# Fitting a helical minibinder to a loop-rich surface of argininosuccinate lyase

A surface made mostly of loops poses a mixed chemical problem. Exposed backbone groups and charged side chains need polar partners to replace the water they lose, while proline and aromatic rings offer nonpolar patches right beside them. The site studied here, on argininosuccinate lyase from Rhodobacterales, had all of these features. The structures and binding effects described, however plausible, are only computed predictions and were not measured.

The target sequence, possibly a single domain of the protein: MKIELSALAALLAIAASGPAIAQERWVYVHNQGDLAIYTVQISHIDTPWPGPDLLGPTTIIQPGSYAFVEPRNHQDYCRFDVVIGYENGQDVTLWDLNLCELADIYVSESGATQVSY

The starting binder, 71 residues long: QSDFRIFQEIMNELQRDVKIEGEDGPGARKYRAAVEWIRENGYDYDELYDLADEDVPGFDLDAFQAAVAAA

Structure prediction before any mutation:
């Protein structure tokens, strides 16, 4: 006749193995200052330079706004430095942030910084 | 300074120039030329931009810079 119950049990086993992507390093960068953010660079703490501008050619973070960014080459790393570049050429560096755990960076050109999880 | 760091610095500067000058400015023209050169030479733009290694066999930084300057 049929073994309909057995097929249903097999489907449940497959679903249990799917969503283990707790390694995302996407972070919200919130602009709490008065200057627009033009560039965001994220690099491993062991890398001697800040890396590519992750905002690309068309994204600017206006005062009071935010953007999602993700570090490149982030396989198995959690500790990063972040360089925030402003419209006037000023930079703010945020050292040794754990991007595996934090979700938000709030920053102003004065260097004032807050993070949340 | 490695060729690859110089490449990244040029691309970051062009991206910033697009933001300052707009899509019709000289920075945007040079940025588009840079991206086109990368594609025409068989590179993957995202892969090149992500390299942390200072040694990319066969990458011709001088030719890249000439293409950008000519745009």
């Amino acid at each position: 006749m049929k073994i309909e119950l057995s097929a249903l049990a097999a489907l449940l086993a497959i679903a249990a193995s799917g969503p283990a992507i707790a390694q995302e390093r996407w972070v919200y960068v919130h602009n709490q200052g008065d200057l627009a953010i033009y560039t965001v660079q994220i690099s491993h703490i062991d890398t001697p330079w800040p890396g590519p501008d992750l905002l690309g050619p068309t994204t600017i973070i206006q005062p009071g706004s935010y953007a999602f960014v993700e570090p490149r080459n982030h396989q198995d790393y959690c500790r990063f430095d972040v360089v925030i570049g402003y419209e006037n050429g000023q930079d703010v560096t945020l050292w040794d942030l754990n991007l595996c755990e934090l979700a938000d960076i709030y920053v102003s050109e004065s260097g004032a910084t807050q993070v949340s999880y | 300074q490695s060729d690859f760091r110089i490449f990244q610095e040029i691309m970051n500067e062009l991206q910033r120039d697009v933001k300052i000058e707009g899509e019709d400015g000289p920075g945007a023209r040079k940025y588009r030329a840079a991206v086109e050169w990368i594609r025409e030479n068989g590179y993957d733009y995202d892969e090149l931009y992500d390299l942390a290694d200072e040694d990319v066999p066969g990458f011709d930084l001088d030719a890249f810079q000439a293409a950008v300057a000519a745009a």

In the starting model, the binder's first helix ran from the target's Trp49 along the loop spanning Gly51 to Pro57 and reached Tyr38. The second helix touched the target's Pro57, and the third lay against its Pro52 and Arg72. Every change below was made in the binder. Each variant was built from and compared with the best design up to that point, called the reference.

## 1. Tyr49 to Leu

Changing Tyr49 to Leu, in the third helix, gave a better predicted binder. Tyrosine had rested on the target's Pro52 and hydrogen bonded to the backbone of its Asp53. Leucine gave up that bond but lay against both Pro52 and Arg72, suggesting that a compact nonpolar fit mattered more here than the hydroxyl. Elsewhere, binder Glu9 gained a hydrogen bond to target Trp49, while binder Asp50 stopped packing against Arg72. This variant became the reference.

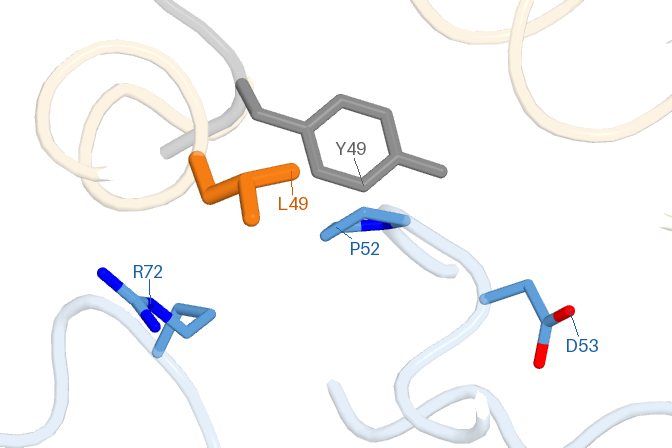
Tyr49 to Leu near target Pro52, Asp53 and Arg72, with the old side chain in gray, the new one in orange and target residues in blue. Here and below, any dashes link polar atoms that lie close in one sampled model; some don't hold up in repeat predictions, and the text doesn't count them.

## 2. Asn12 to His

Replacing Asn12 with His, in the first helix, was predicted to weaken binding greatly. Asparagine had nestled against the target's Pro52 and Asp53, hydrogen bonding to the backbone at Gly51 and Asp53. Histidine lay against the target's Thr39 and Gln41 instead, and binder Glu9 and Gln15 lost their hydrogen bonds too. The ring probably could not fit where the small amide had, so Asn12 stayed.

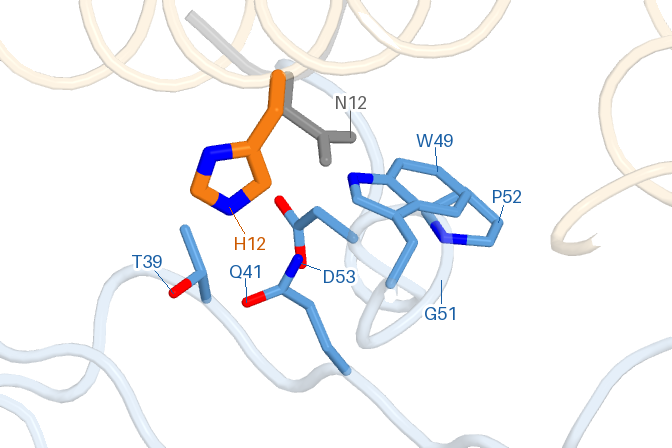
Asn12 to His, with target Thr39, Gln41, Gly51, Pro52 and Asp53.

## 3. Arg5 to Gln and Gln8 to His

With Arg5 changed to Gln and Gln8 to His, predicted affinity increased. Both first-helix positions touched the target's Trp49 before and after, and binder Ala52 gained contact with target Pro52. A histidine ring may suit the flat face of tryptophan, and glutamine is shorter than arginine and uncharged, but the gain could not be assigned to either. Both were carried into the new reference.

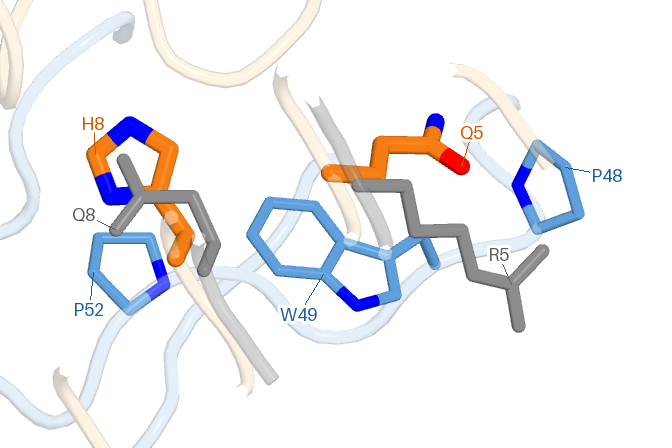
Arg5 to Gln and Gln8 to His, with target Pro48, Trp49 and Pro52.

## 4. Arg16 to Ile

Changing Arg16 to Ile brought a large predicted loss, and the complex could no longer be modelled with confidence. From the first helix, arginine had lain along the target's Tyr38 and hydrogen bonded to the backbone of Tyr86 and Glu87. Isoleucine has neither that reach nor a side-chain donor, which probably explained the loss. Arg16 was kept.

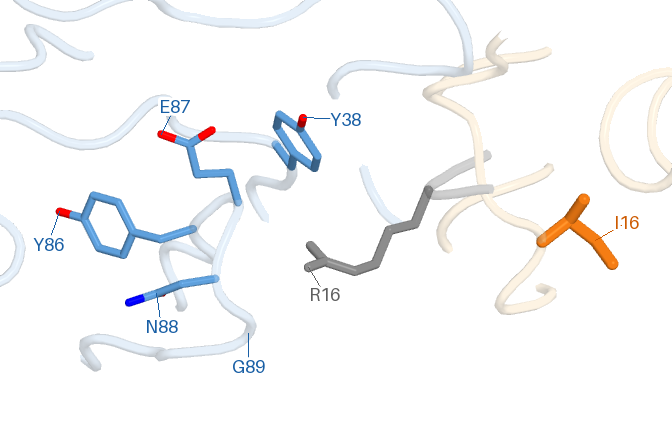
Arg16 to Ile, laid onto the reference pose, with target Tyr38, Tyr86 and Glu87.

## 5. Ile38 to Val and Asp46 to Glu

Combining Ile38 to Val with Asp46 to Glu made a poorer predicted binder. Position 38, in the second helix, had no lasting target contact either way. In the third helix, Glu46 preserved aspartate's salt bridge and main-chain hydrogen bond to the target's Arg72. Binder Ala52 lost touch with target Trp49, but the contacts offered little explanation. Neither change was kept.

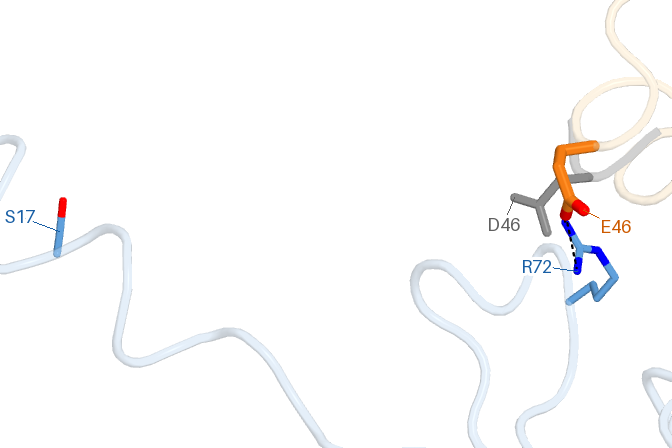
Asp46 to Glu, with target Ser17 and Arg72.

## 6. Asn12 to Asp and Ala52 to Arg

The modelled interaction became much weaker when Asn12 was changed to Asp and Ala52 to Arg. Aspartate retained a backbone hydrogen bond at the target's Asp53 but lost the one at Gly51. Although shaped like asparagine, its charged side chain cannot donate a hydrogen bond and may have been unwelcome beside an acidic target residue. Arg52, in a binder loop, kept alanine's contact with target Trp49 but not with Pro52. Either change could have contributed, and both were dropped.

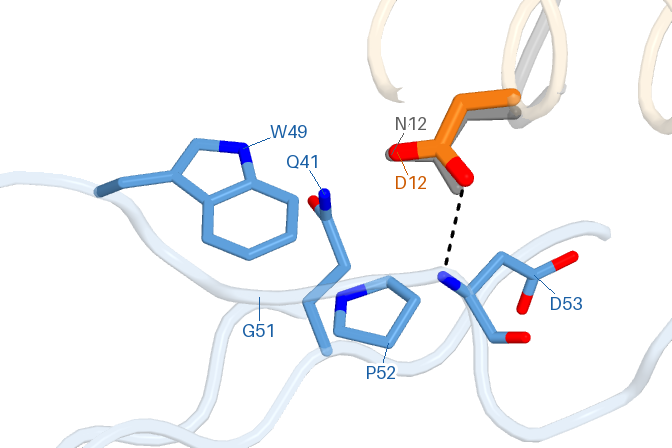
Asn12 to Asp, with target Gly51, Pro52 and Asp53.

## 7. Tyr31 to Lys and Leu49 to Ala

Changing Tyr31 to Lys and Leu49 to Ala sharply decreased predicted affinity and left no reliable bound arrangement. Tyr31, in the second helix, had covered the target's Pro57, while Leu49 had covered its Pro52 and Arg72. Giving up nonpolar surface against both prolines was a plausible cause, though the two effects could not be separated. The reference stood.

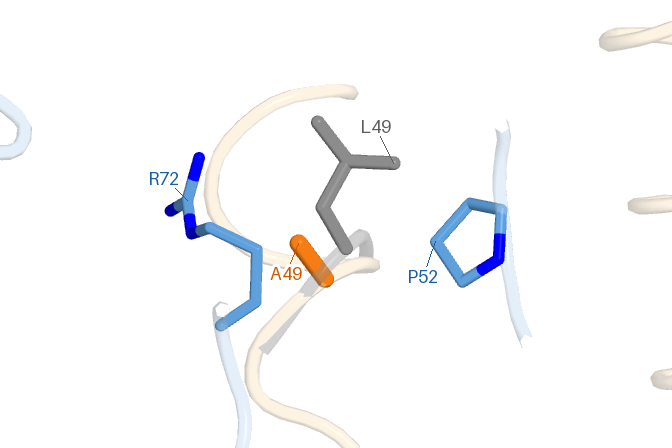
Leu49 to Ala, laid onto the reference pose, with target Pro52 and Arg72.

## 8. Gln15 to Ile and Val18 to Ile

Changing both Gln15 and Val18 to Ile, in the first helix, left predicted affinity about the same. Ile15 still lay on the target's Gly56 and Pro57 but lacked glutamine's hydrogen bonds to Asp53. Ile18 only grazed Pro57, where valine had packed, and binder His8 gained contact with target Pro52. The Gln15 hydrogen bonds thus seemed dispensable in this combination, which was not adopted.

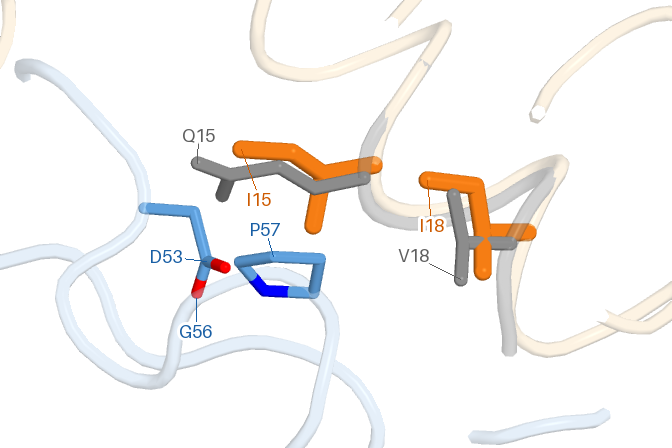
Gln15 to Ile and Val18 to Ile, with target Asp53, Gly56 and Pro57.

## 9. Asn12 to Leu and Tyr31 to Arg

Pairing Asn12 to Leu with Tyr31 to Arg produced a much poorer predicted binder. Arg31 still reached the target's Pro57. Leu12 touched its Gln41 and Asp53 but could not replace asparagine's bonds to the loop backbone, and binder Gln5 and Glu9 lost interactions with target Trp49. This resembled the disruption seen with His12, although Arg31 may have added to it. Both changes were discarded.

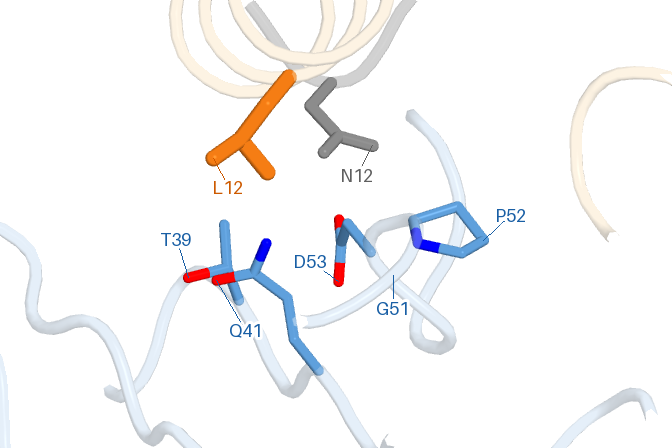
Asn12 to Leu, with target Gln41, Gly51, Pro52 and Asp53.

## 10. Gln5 to Lys and Asp46 to Leu

Gln5 to Lys together with Asp46 to Leu was predicted to weaken binding. Lysine lay on the target's Trp49 as glutamine had. Leu46 made no persistent target contact, giving up the salt bridge and main-chain hydrogen bond to Arg72. The lost charge pairing may have mattered, but so may the positive charge restored at position 5. The reference was unchanged.

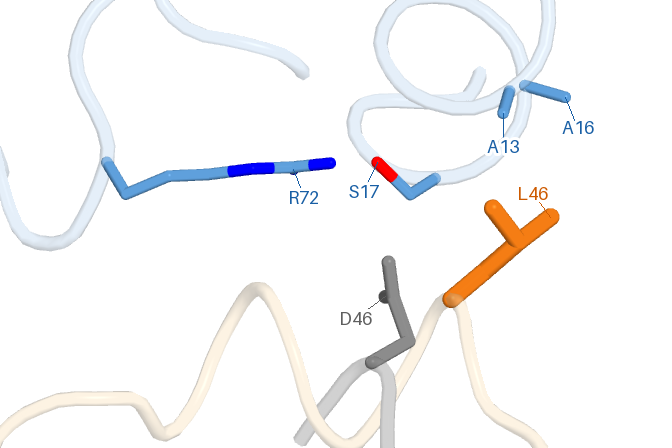
Asp46 to Leu, with target Ala13, Ala16, Ser17 and Arg72.

## 11. Glu9 to Leu and Asn12 to Leu

A large predicted loss followed when Glu9 and Asn12, both in the first helix, were changed to Leu. Glutamate had touched and hydrogen bonded to the target's Trp49, whereas Leu9 formed no stable contact. Leu12 again met target Gln41 and Asp53 without bonding to the backbone, and binder Gln15 lost its hydrogen bonds. Nonpolar side chains apparently could not stand in for this polar network. Neither was retained.

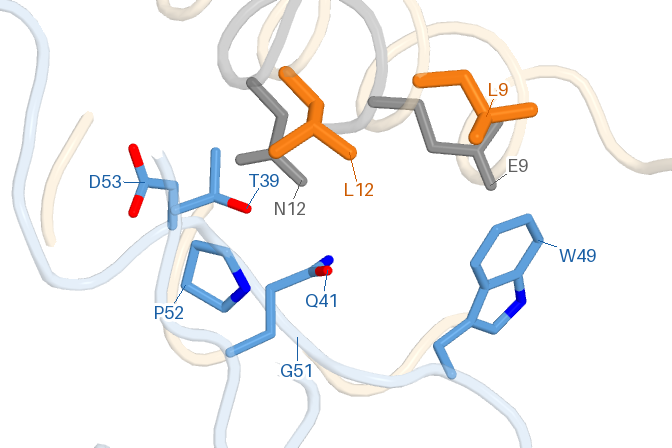
Glu9 to Leu and Asn12 to Leu, with target Gln41, Trp49, Gly51, Pro52 and Asp53.

## 12. Leu49 to Tyr

Returning Leu49 to Tyr decreased predicted affinity. Tyrosine touched the target's Pro52 and Leu54 and regained its hydrogen bond to the Asp53 backbone, but lacked leucine's contact with Arg72. Binder Ala52 also came away from target Pro52. As in variant 1, an extra hydrogen bond did not seem to make up for the fit of the larger ring. Leu49 remained.

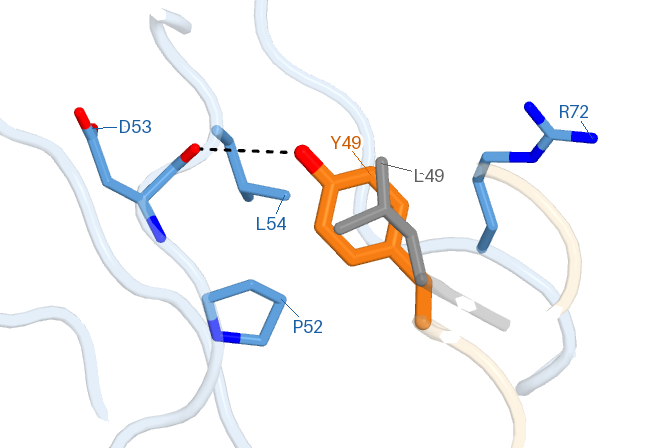
Leu49 to Tyr, with target Pro52, Asp53, Leu54 and Arg72.

## 13. Ile20 to Met and Asp50 to Tyr

Changing Ile20 to Met and Asp50 to Tyr made little difference to predicted binding. Methionine, in the first helix, took over isoleucine's contact with the target's Tyr38. Tyr50, in the third, lay against target Arg72 in place of a salt bridge, and binder Asp46 also lost its bonds to that residue. An aromatic ring can pair well with arginine and may have compensated, so the salt bridges did not appear essential. The reference was retained.

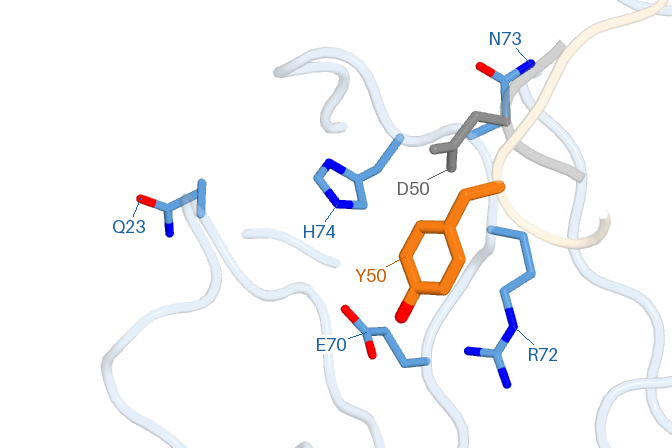
Asp50 to Tyr, with target Glu70, Arg72, Asn73 and His74.

## 14. Asp50 to Glu and Ala52 to Ser

With Asp50 changed to Glu and Ala52 to Ser, the modelled interaction was essentially unchanged. The longer acid kept the salt bridge to the target's Arg72 and also packed against it. Serine left alanine's place on target Trp49 and Pro52 and only brushed Asn73. A small gain and loss may have cancelled, or neither may have mattered much. The pair was not carried forward.

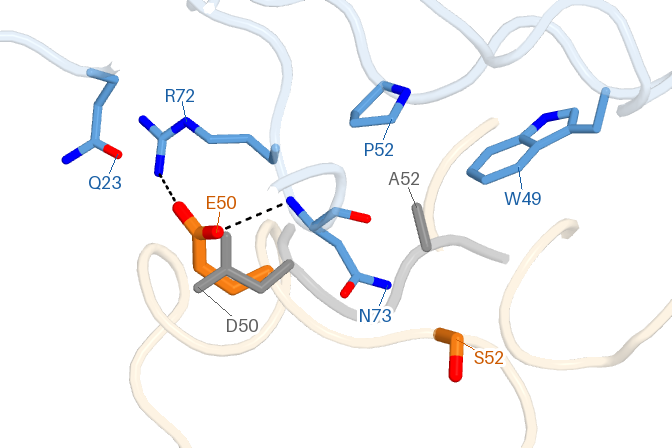
Asp50 to Glu and Ala52 to Ser, with target Trp49, Pro52, Arg72 and Asn73.

## 15. Gln15 to Met and Leu49 to Tyr

Gln15 to Met combined with Leu49 to Tyr was predicted to weaken binding substantially. Methionine stayed on the target's Gly56 and Pro57 without glutamine's bonds to Asp53. Tyrosine touched target Pro52, Leu54 and Arg72 but made no hydrogen bond. The loss exceeded that from Tyr49 alone, suggesting an added cost from Met15. Since variant 8 had tolerated losing the same Gln15 bonds, their absence was not a full explanation. Both changes were set aside.

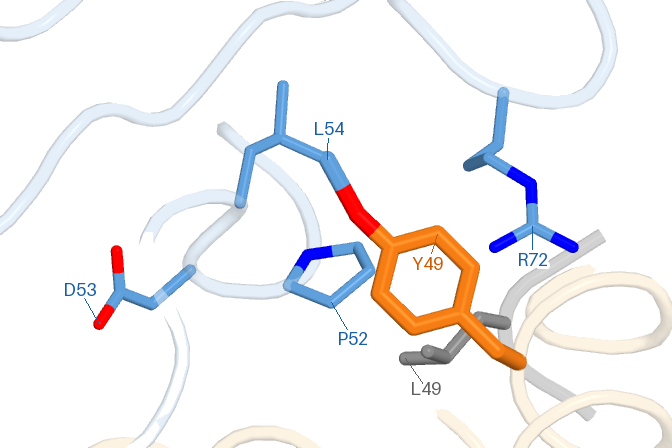
Leu49 to Tyr, with target Pro52, Asp53, Leu54 and Arg72.

## 16. Asn12 to Pro and Asp46 to Glu

Predicted affinity fell steeply on changing Asn12 to Pro and Asp46 to Glu. Glu46 again preserved the bonds to the target's Arg72. Pro12 touched only target Pro52, and the hydrogen bonds from binder positions 9, 12 and 15 disappeared, although binder Arg16 found new partners in target Thr39 and Asp91. Proline lacks asparagine's polar side chain and tends to distort helices, making it the likelier cause. The reference stayed in place.

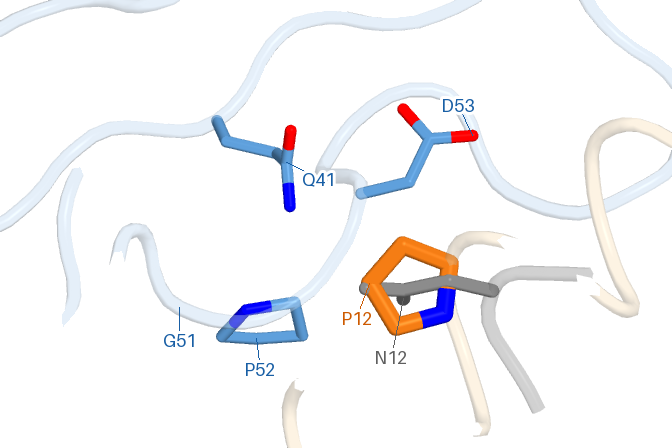
Asn12 to Pro, with target Gly51, Pro52 and Asp53.

## 17. Gln5 to Arg and Leu49 to Ala

The variant with Gln5 changed to Arg and Leu49 to Ala was a poorer predicted binder. Arginine maintained contact with the target's Trp49, while alanine touched Arg72 but no longer reached Pro52. A methyl group was probably too small, though Arg5 may have shared the cost. The loss was milder than in variant 7, hinting that Lys31 had contributed there. Neither change was adopted.

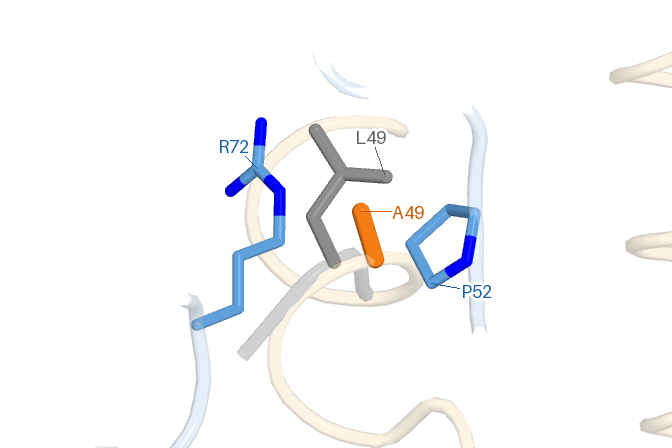
Leu49 to Ala, with target Pro52 and Arg72.

## 18. Arg16 to Leu and Lys19 to His

Changing Arg16 to Leu and Lys19 to His, in the first helix, caused a large predicted loss, with no dependable placement on the target. Lysine had lain against the target's Tyr38, Pro57 and Ile60, hydrogen bonded to the backbone of Tyr38, Gly56 and Thr59, and formed a salt bridge with Asp53. Shorter, mostly neutral histidine was unlikely to reproduce this. However, replacing Arg16 alone had been comparably damaging, so the cost of His19 remained unknown. Both original residues were kept.

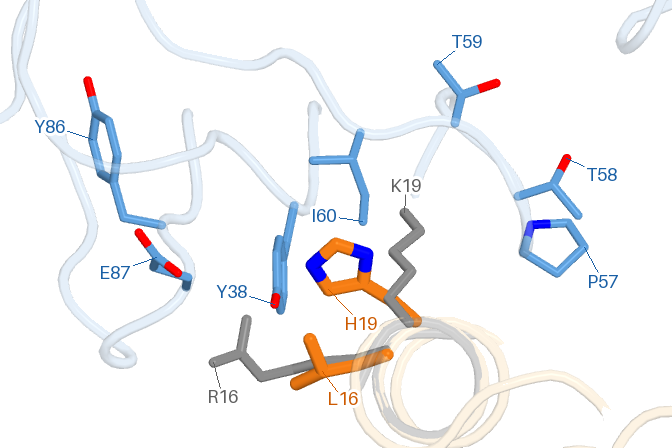
Arg16 to Leu and Lys19 to His, laid onto the reference pose, with target Tyr38, Pro57, Thr59, Ile60, Tyr86 and Glu87.

## 19. Asn12 to Gln

Lengthening Asn12 to Gln gave a far poorer predicted binder whose position on the target was uncertain. Glutamine carries the same amide that asparagine had presented to the backbone of the target's Gly51 and Asp53, just one methylene farther out. Together with the other replacements here, this suggested that the site required both the amide and its short reach. Asn12 was kept.

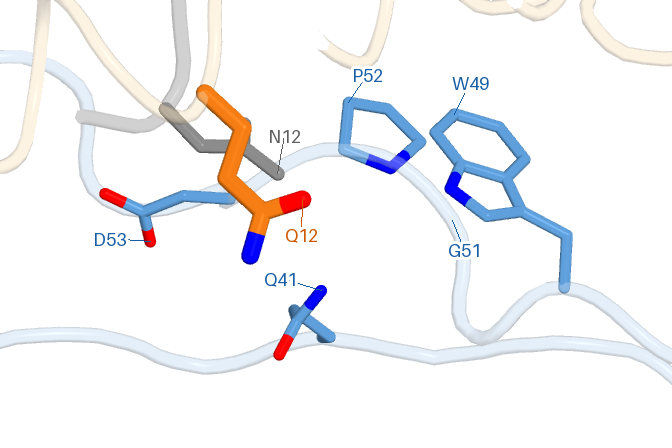
Asn12 to Gln, with target Gly51, Pro52 and Asp53.

## The resulting design

The best design was variant 3, carrying Arg5 to Gln, Gln8 to His and Tyr49 to Leu. It was a far better predicted binder than the starting design, and its interface was modelled with confidence.

Its sequence: QSDFQIFHEIMNELQRDVKIEGEDGPGARKYRAAVEWIRENGYDYDELLDLADEDVPGFDLDAFQAAVAAA

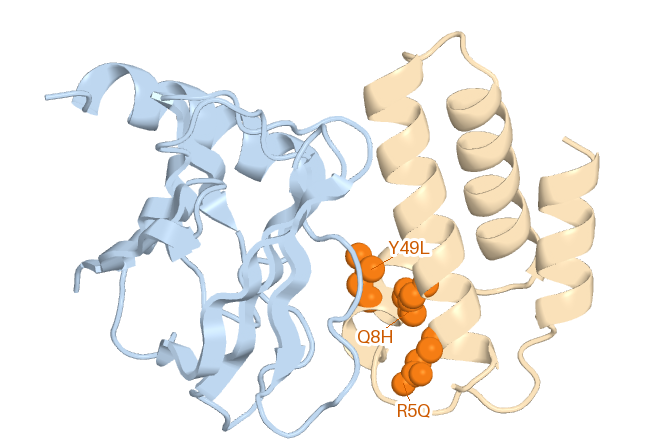
The whole final complex, with the target in pale blue, the binder in pale orange and the side chains that differ from the start as orange spheres.

## What this target wants from a binder

Above all, the predictions favored polar side chains of the right length to meet the target's exposed backbone. Binder position 12 needed asparagine, facing target Gly51 and Asp53, and position 16 favored arginine, reaching past target Tyr38 to Tyr86 and Glu87. Binder Lys19 was also richly connected to the target's backbone and Asp53, although it was never changed alone.

Around this core, the predictions favored covering the target's rings. Binder Leu49 suited target Pro52 and Arg72 better than tyrosine did. Binder Gln5 and His8 were favored as a pair on target Trp49, beside the hydrogen bond from binder Glu9. Binder Tyr31 on target Pro57 appeared worth keeping, on less direct evidence. Binder positions 18, 20 and 50 allowed some variation, while results at 15, 46 and 52 depended on the replacement and its companion change.

The predictions argued against replacing the binder's Asn12, even with a close relative, trading its Arg16 for a nonpolar residue, or putting tyrosine, and probably alanine, at its position 49.